# Substitutions in an antibody Fv against Ycf3

The target was photosystem I assembly protein Ycf3, from the Terrabacteria group.

Target sequence: MMNADELQKEGLRLFQEGLYDEAAQRFSEALEHFAEEGREIEAGEMLNNIALIRRKQSRWPEAVASLEEARRVFVRLGDKSREAQVLGNLGSVYASMGRRDEAIPAWQTAIATFAELEDNQRQGETLLALGVALFKNGQREAGFAAYQAGIQLVENPTPMQKFTRMLLALQMRVFGVR

Starting Fv, numbered sequentially along each chain: VH: EVQLQESGPSLVKPSQTLSLTCSVTGDSLLYYRWSWIRKFPGNKLEYMGYIGHEGRTFYHPSLKSRISITRDTSKNQYYLQLNSVTTEDTATYYCASLGRGVWGAGTTVTVSS VL: DIVLTQSPATLSVTPGDSVSLSCRASQSVDKYLHWYQQKSHESPRLLIKYATELMSGIPSRFSGSGSGTDFTLSINSVETEDFGMYFCQQSYTDLATFGGGTKLEIK

Nothing was tested at the bench; all structures and effects on binding are model predictions.

## Heavy-chain CDR-H2 beside target E32

Heavy-chain Y50→I was predicted to weaken affinity sharply relative to the starting design, the first incumbent. The tyrosine had only grazed target E32, and with isoleucine the model could not place the Fv reliably. So light a contact did not explain the loss, though the aromatic ring may have supported neighbouring loop residues in a way that a shorter, branched side chain could not.

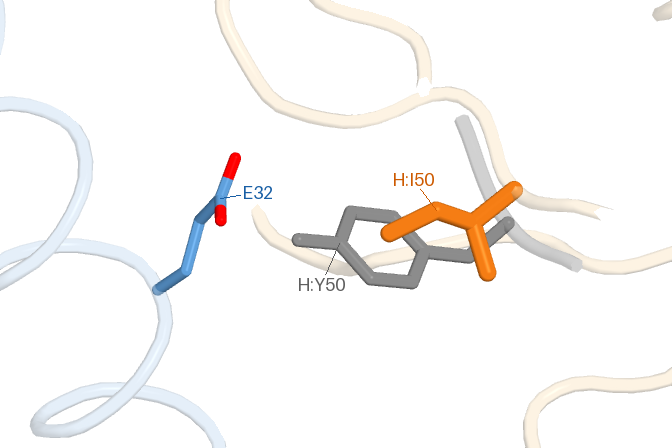
Heavy-chain Y50→I near target E32, with the old side chain in gray, the new one in orange and target residues in blue. Dashes in these pictures mark polar contacts in a single prediction; some don't hold up in repeat predictions, and the text doesn't count them.

Heavy-chain G52→N seemed, in the model, to hurt binding badly. The glycine lay at the very edge of contact with target E32, and the asparagine variant had no dependable pose. Glycine needs little room and allows unusual backbone angles, so a side chain here may have crowded the glutamate or distorted the loop. The starting design remained the incumbent.

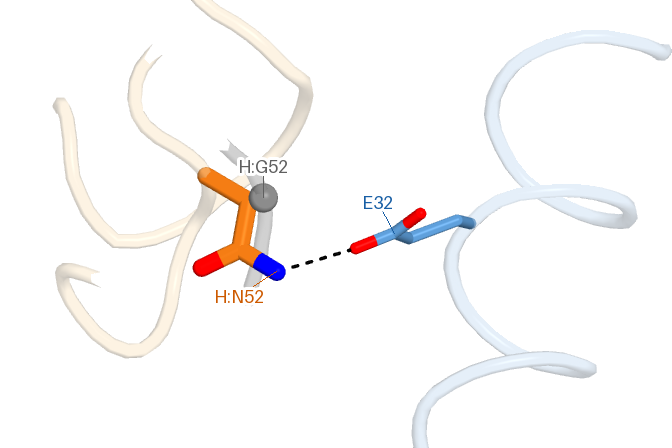
Heavy-chain G52→N, shown with target E32.

## Light-chain CDR-L3 and the target's N-terminus

The binder with light-chain Y92→M was expected to bind less avidly than the incumbent. The tyrosine had brushed target M1, in the loop at the start of the chain. Methionine kept a sizeable hydrophobic side chain but gave up the flat ring and its hydroxyl, and the complex could no longer be modelled with confidence.

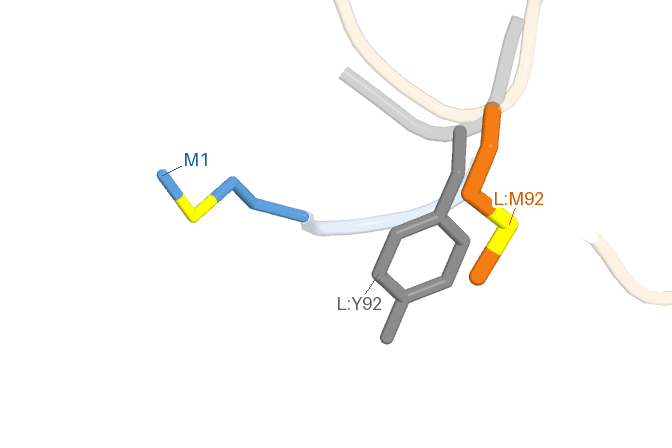
Light-chain Y92→M, shown with target M1.

Predicted binding after light-chain Y92→T was also weaker. Threonine offered a hydroxyl on a much shorter side chain, and again the pose was uncertain. The failure of both a hydrophobic and a polar replacement suggested that the ring itself was useful, although its faint contact with target M1 did not show why. Y92 was retained.

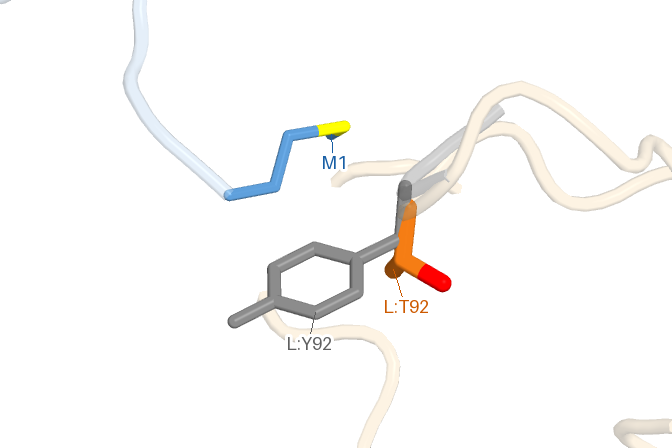
Light-chain Y92→T, shown with target M1.

## Heavy-chain CDR-H1 and contacts around target E36

With heavy-chain R33→I in place, the binder appeared in the model to fall far short of the incumbent. The arginine had lain against target E32, a helical residue, and formed a salt bridge with it. Isoleucine had neither the charge nor the reach to do this, which probably explained why no convincing pose emerged.

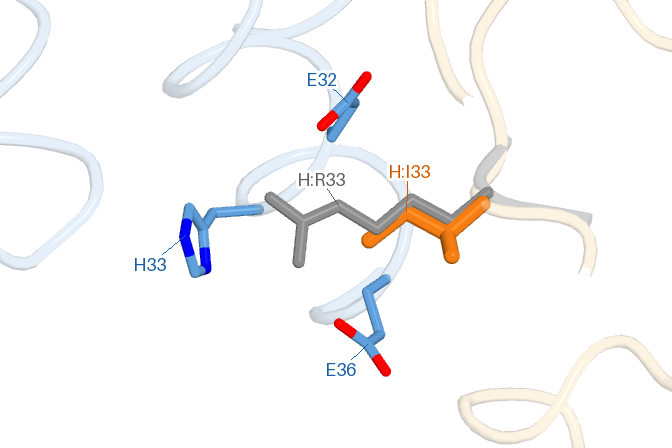
Heavy-chain R33→I, shown with target E32, H33 and E36.

Heavy-chain L30→F + light-chain K49→H was predicted to improve affinity greatly, and this variant became the incumbent. In CDR-H1, the leucine had scarcely reached target E69, whereas phenylalanine rested against both E69 and L47. In the light-chain framework, the lysine had hydrogen-bonded to the backbone of target E36, which histidine only skimmed. Heavy-chain Y31 also lost its contact with target A43.

The broader ring on a partly hydrophobic helical surface was a plausible source of the gain, but this variant alone could not apportion credit. Both substitutions were carried forward.

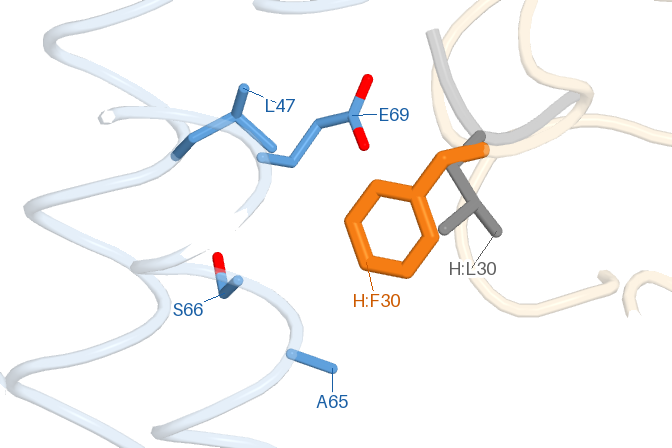
Heavy-chain L30→F, shown with target L47, A65, S66 and E69.

Heavy-chain R33→S seemed to hurt computed binding severely. The arginine's salt bridge and packing with target E32 gave way to a complex that could not be reliably modelled. Small, polar serine had now failed much as hydrophobic isoleucine had, which pointed to a need for a long, positively charged side chain. R33 stayed.

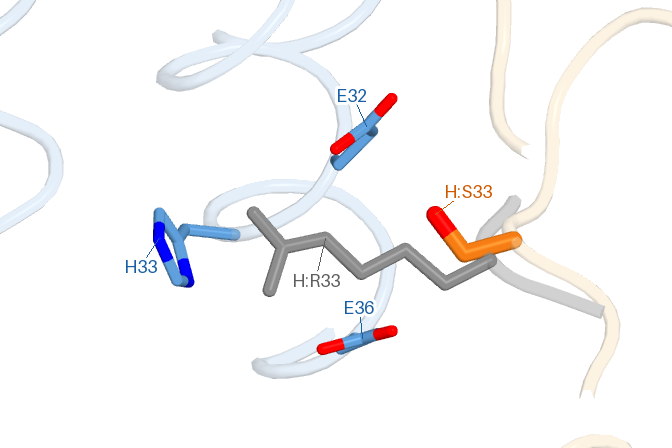
Heavy-chain R33→S, with the variant overlaid on the earlier design's pose and target E32, H33 and E36 drawn.

The binder with heavy-chain Y31→I + heavy-chain G99→S was expected to bind less avidly than the incumbent. Y31 had spread across target L31, A35, L47, E69 and V73; isoleucine kept L31, L47 and E69 but no longer reached A35 or V73. In CDR-H3, the glycine had been marginally in contact with target E36, and serine packed against it and made a hydrogen bond.

Hydrogen bonds also appeared from heavy-chain R56 to target S28 and from light-chain Y50 to the backbone of target E36. These polar gains may have been too little to repay the lost hydrophobic cover, though a cost from replacing the glycine could not be excluded. Neither substitution was kept.

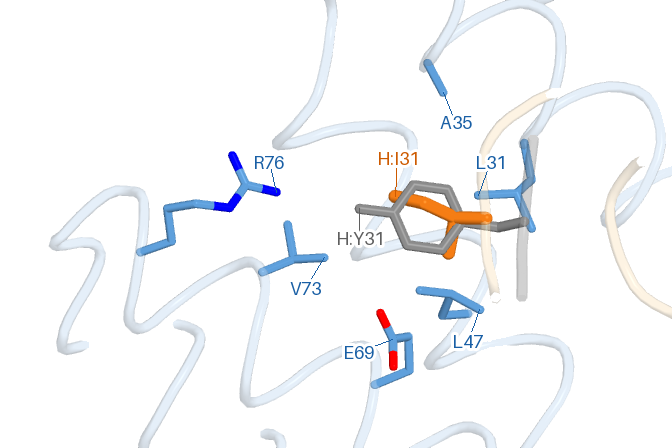
Heavy-chain Y31→I, shown with target L31, A35, L47, E69, V73 and R76.

## Light-chain CDR-L1 and target M1

Predicted binding after light-chain Y32→D was weaker, so the incumbent stood. The tyrosine had packed against target M1, while aspartate made no lasting contact with the target. A short, charged side chain is a poor partner for methionine, and the loss of that nonpolar contact was the likely cause.

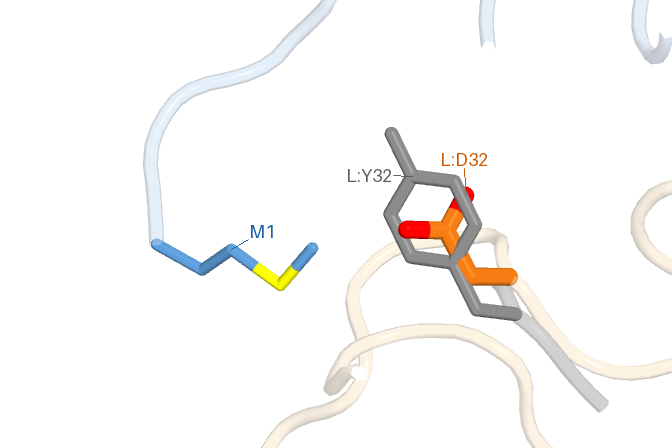
Light-chain Y32→D, shown with target M1.

## Heavy-chain CDR-H2, positions 54 to 56

With heavy-chain R56→L in place, the modelled binder underperformed the incumbent by a wide margin. R56 had joined heavy-chain R33 in pairing with target E32, and the leucine variant settled into no trustworthy pose. The remaining arginine apparently could not compensate, and leucine had no charge to offer this acidic stretch of helix.

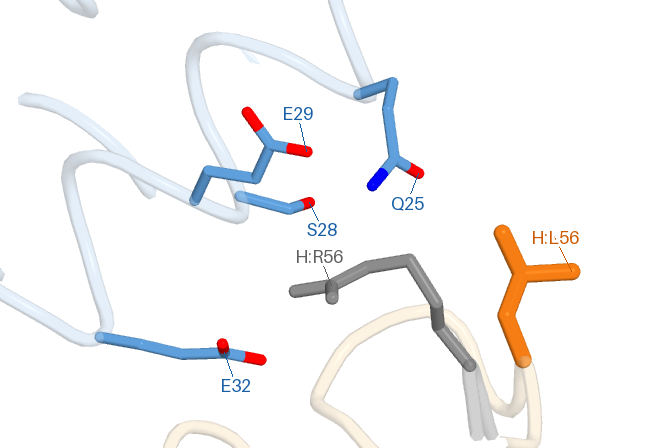
Heavy-chain R56→L, shown with target Q25, S28, E29 and E32.

Heavy-chain E54→Y was predicted to weaken affinity greatly and was also dropped. The glutamate had formed a salt bridge with target R54, and with tyrosine the placement of the Fv became uncertain. Losing the charge pair, adding a bulky ring, or both could have been responsible.

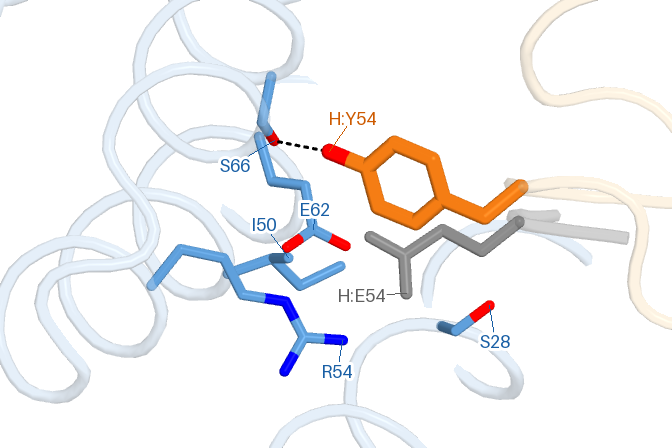
Heavy-chain E54→Y, shown with target S28, I50, R54, E62 and S66.

Heavy-chain G55→D seemed to help predicted binding and was carried into a new incumbent. Neither glycine nor aspartate touched the target consistently, so the contacts did not explain the gain. Aspartate is often accommodated in tight turns and might have steadied the loop, but that remained conjecture.

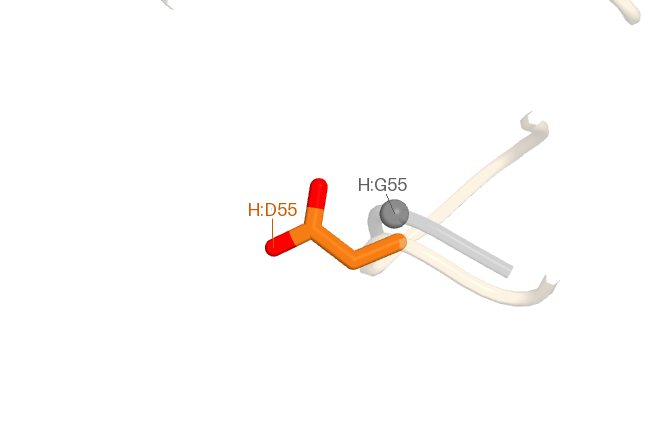
Heavy-chain G55→D, with no target residue near enough to be drawn.

## Heavy-chain CDR-H1 on the target's helices

The binder with heavy-chain Y32→A was expected to bind more avidly than the incumbent, and replaced it. The tyrosine had pressed against target A35, which alanine hardly reached. Around it, however, heavy-chain S28 gained a hydrogen bond to target E69, heavy-chain R33 came to rest against target E36, and light-chain Y50 hydrogen-bonded to the E36 backbone. Heavy-chain H53 lost its contact with target I50.

Removing the ring may have let the Fv settle differently against the helices, trading a little local packing for better contacts nearby.

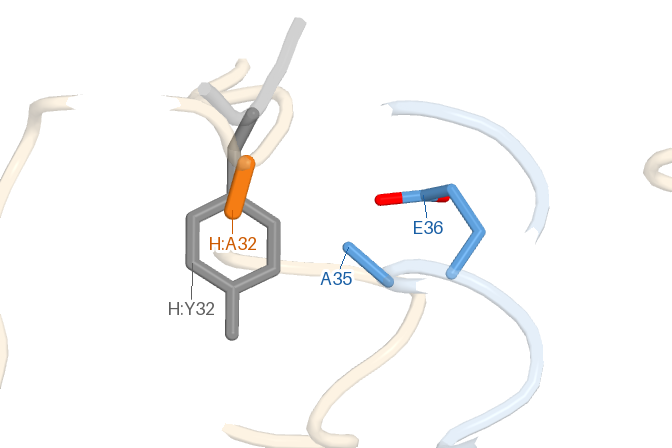
Heavy-chain Y32→A, shown with target A35 and E36.

Predicted binding after heavy-chain F30→K + heavy-chain R56→K was far weaker. In the incumbent, F30 covered target L47, A65, S66 and E69. Lysine exchanged that packing for a salt bridge to E69, while bringing its charge close to target R72. R56 had packed on target S28 and E32, with a hydrogen bond to the former and a salt bridge to the latter; lysine paired with target E29 instead.

Elsewhere, heavy-chain Y31 gained a hydrogen bond to target E69, heavy-chain A32 met target E36, and heavy-chain R100 hydrogen-bonded to the backbone of target A35. Lost were the bond from heavy-chain S28 to target E69 and the packing of heavy-chain Y31 on target A35 and heavy-chain R33 on target E36. The new charge pairs were apparently a poor exchange for the ring and the E32 bridge, although the two effects could not be separated. Both substitutions were discarded.

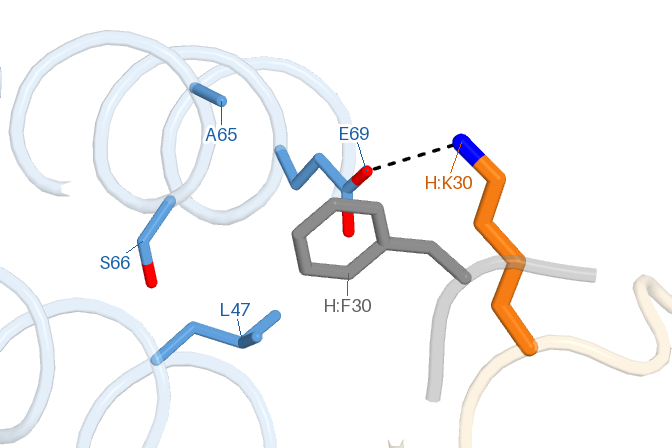
Heavy-chain F30→K, shown with target L47, A65, S66 and E69.

With heavy-chain F30→L in place, the binder was computed to fall well behind the incumbent, and by a large margin. Of the phenylalanine's partners, target L47, A65, S66 and E69, leucine kept only E69. Heavy-chain S28 lost its hydrogen bond to E69, and heavy-chain Y31 lost target L47. An unfavourable approach of heavy-chain E54 to target E62 disappeared too, without rescuing the variant.

This reversion isolated position 30 and supported phenylalanine as a major contributor to the earlier paired gain. Hydrophobicity alone seemed insufficient without the ring's breadth. The effect of light-chain K49→H by itself remained unknown.

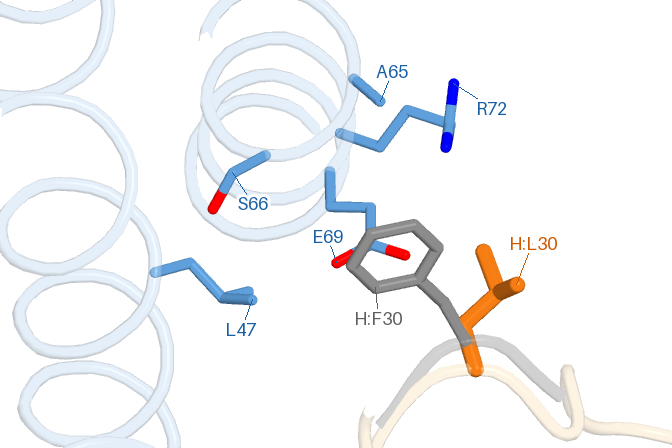
Heavy-chain F30→L, shown with target L47, A65, S66, E69 and R72.

## The resulting Fv

The best design carried heavy-chain L30→F + Y32→A + G55→D together with light-chain K49→H. It was predicted to bind far better than the starting Fv, and its interface was modelled with confidence.

Final sequence: VH: EVQLQESGPSLVKPSQTLSLTCSVTGDSLFYARWSWIRKFPGNKLEYMGYIGHEDRTFYHPSLKSRISITRDTSKNQYYLQLNSVTTEDTATYYCASLGRGVWGAGTTVTVSS VL: DIVLTQSPATLSVTPGDSVSLSCRASQSVDKYLHWYQQKSHESPRLLIHYATELMSGIPSRFSGSGSGTDFTLSINSVETEDFGMYFCQQSYTDLATFGGGTKLEIK

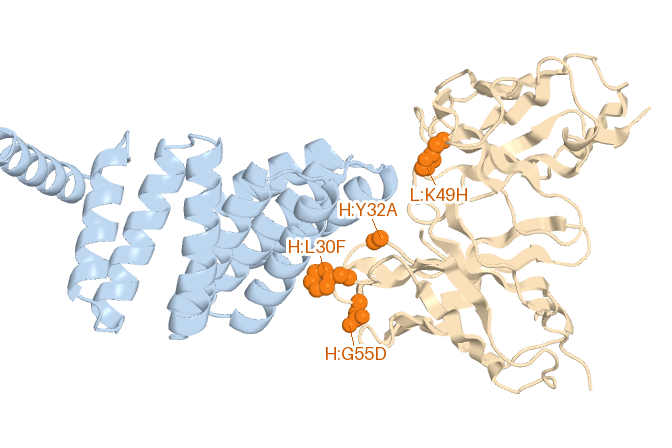
The whole final complex, with the target in pale blue, the binder in pale orange and the side chains that differ from the start as orange spheres.

## What Ycf3 wants from a binder

The predictions favored broad aromatic cover on the target's helices. Heavy-chain F30 lay over target L47, A65, S66 and E69, and heavy-chain Y31 over target L31, A35, L47, E69 and V73, with heavy-chain S28 hydrogen-bonding to E69. The evidence for a ring was direct at position 30 and only suggestive at 31. At neighbouring heavy-chain position 32, small alanine was preferred to tyrosine.

They also favored matched charges: arginines at heavy-chain 33 and 56 for target E32, and glutamate at heavy-chain 54 for target R54, despite the nearby target E62. Heavy-chain H53, never varied, packed on target S28, L31 and E32 and hydrogen-bonded to S28 and, through a backbone contact, to E32. Light-chain Y50, also untested, engaged target E36 and E37. Aspartate at heavy-chain 55 was favored for reasons the contacts did not reveal.

The predictions argued against neutralizing the salt-bridging residues and against trading aromatic packing for new polar contacts. They also argued against treating lightly contacting residues as free to change: heavy-chain Y50 and G52 and light-chain Y92, like light-chain Y32 beside target M1, did better than every replacement tried.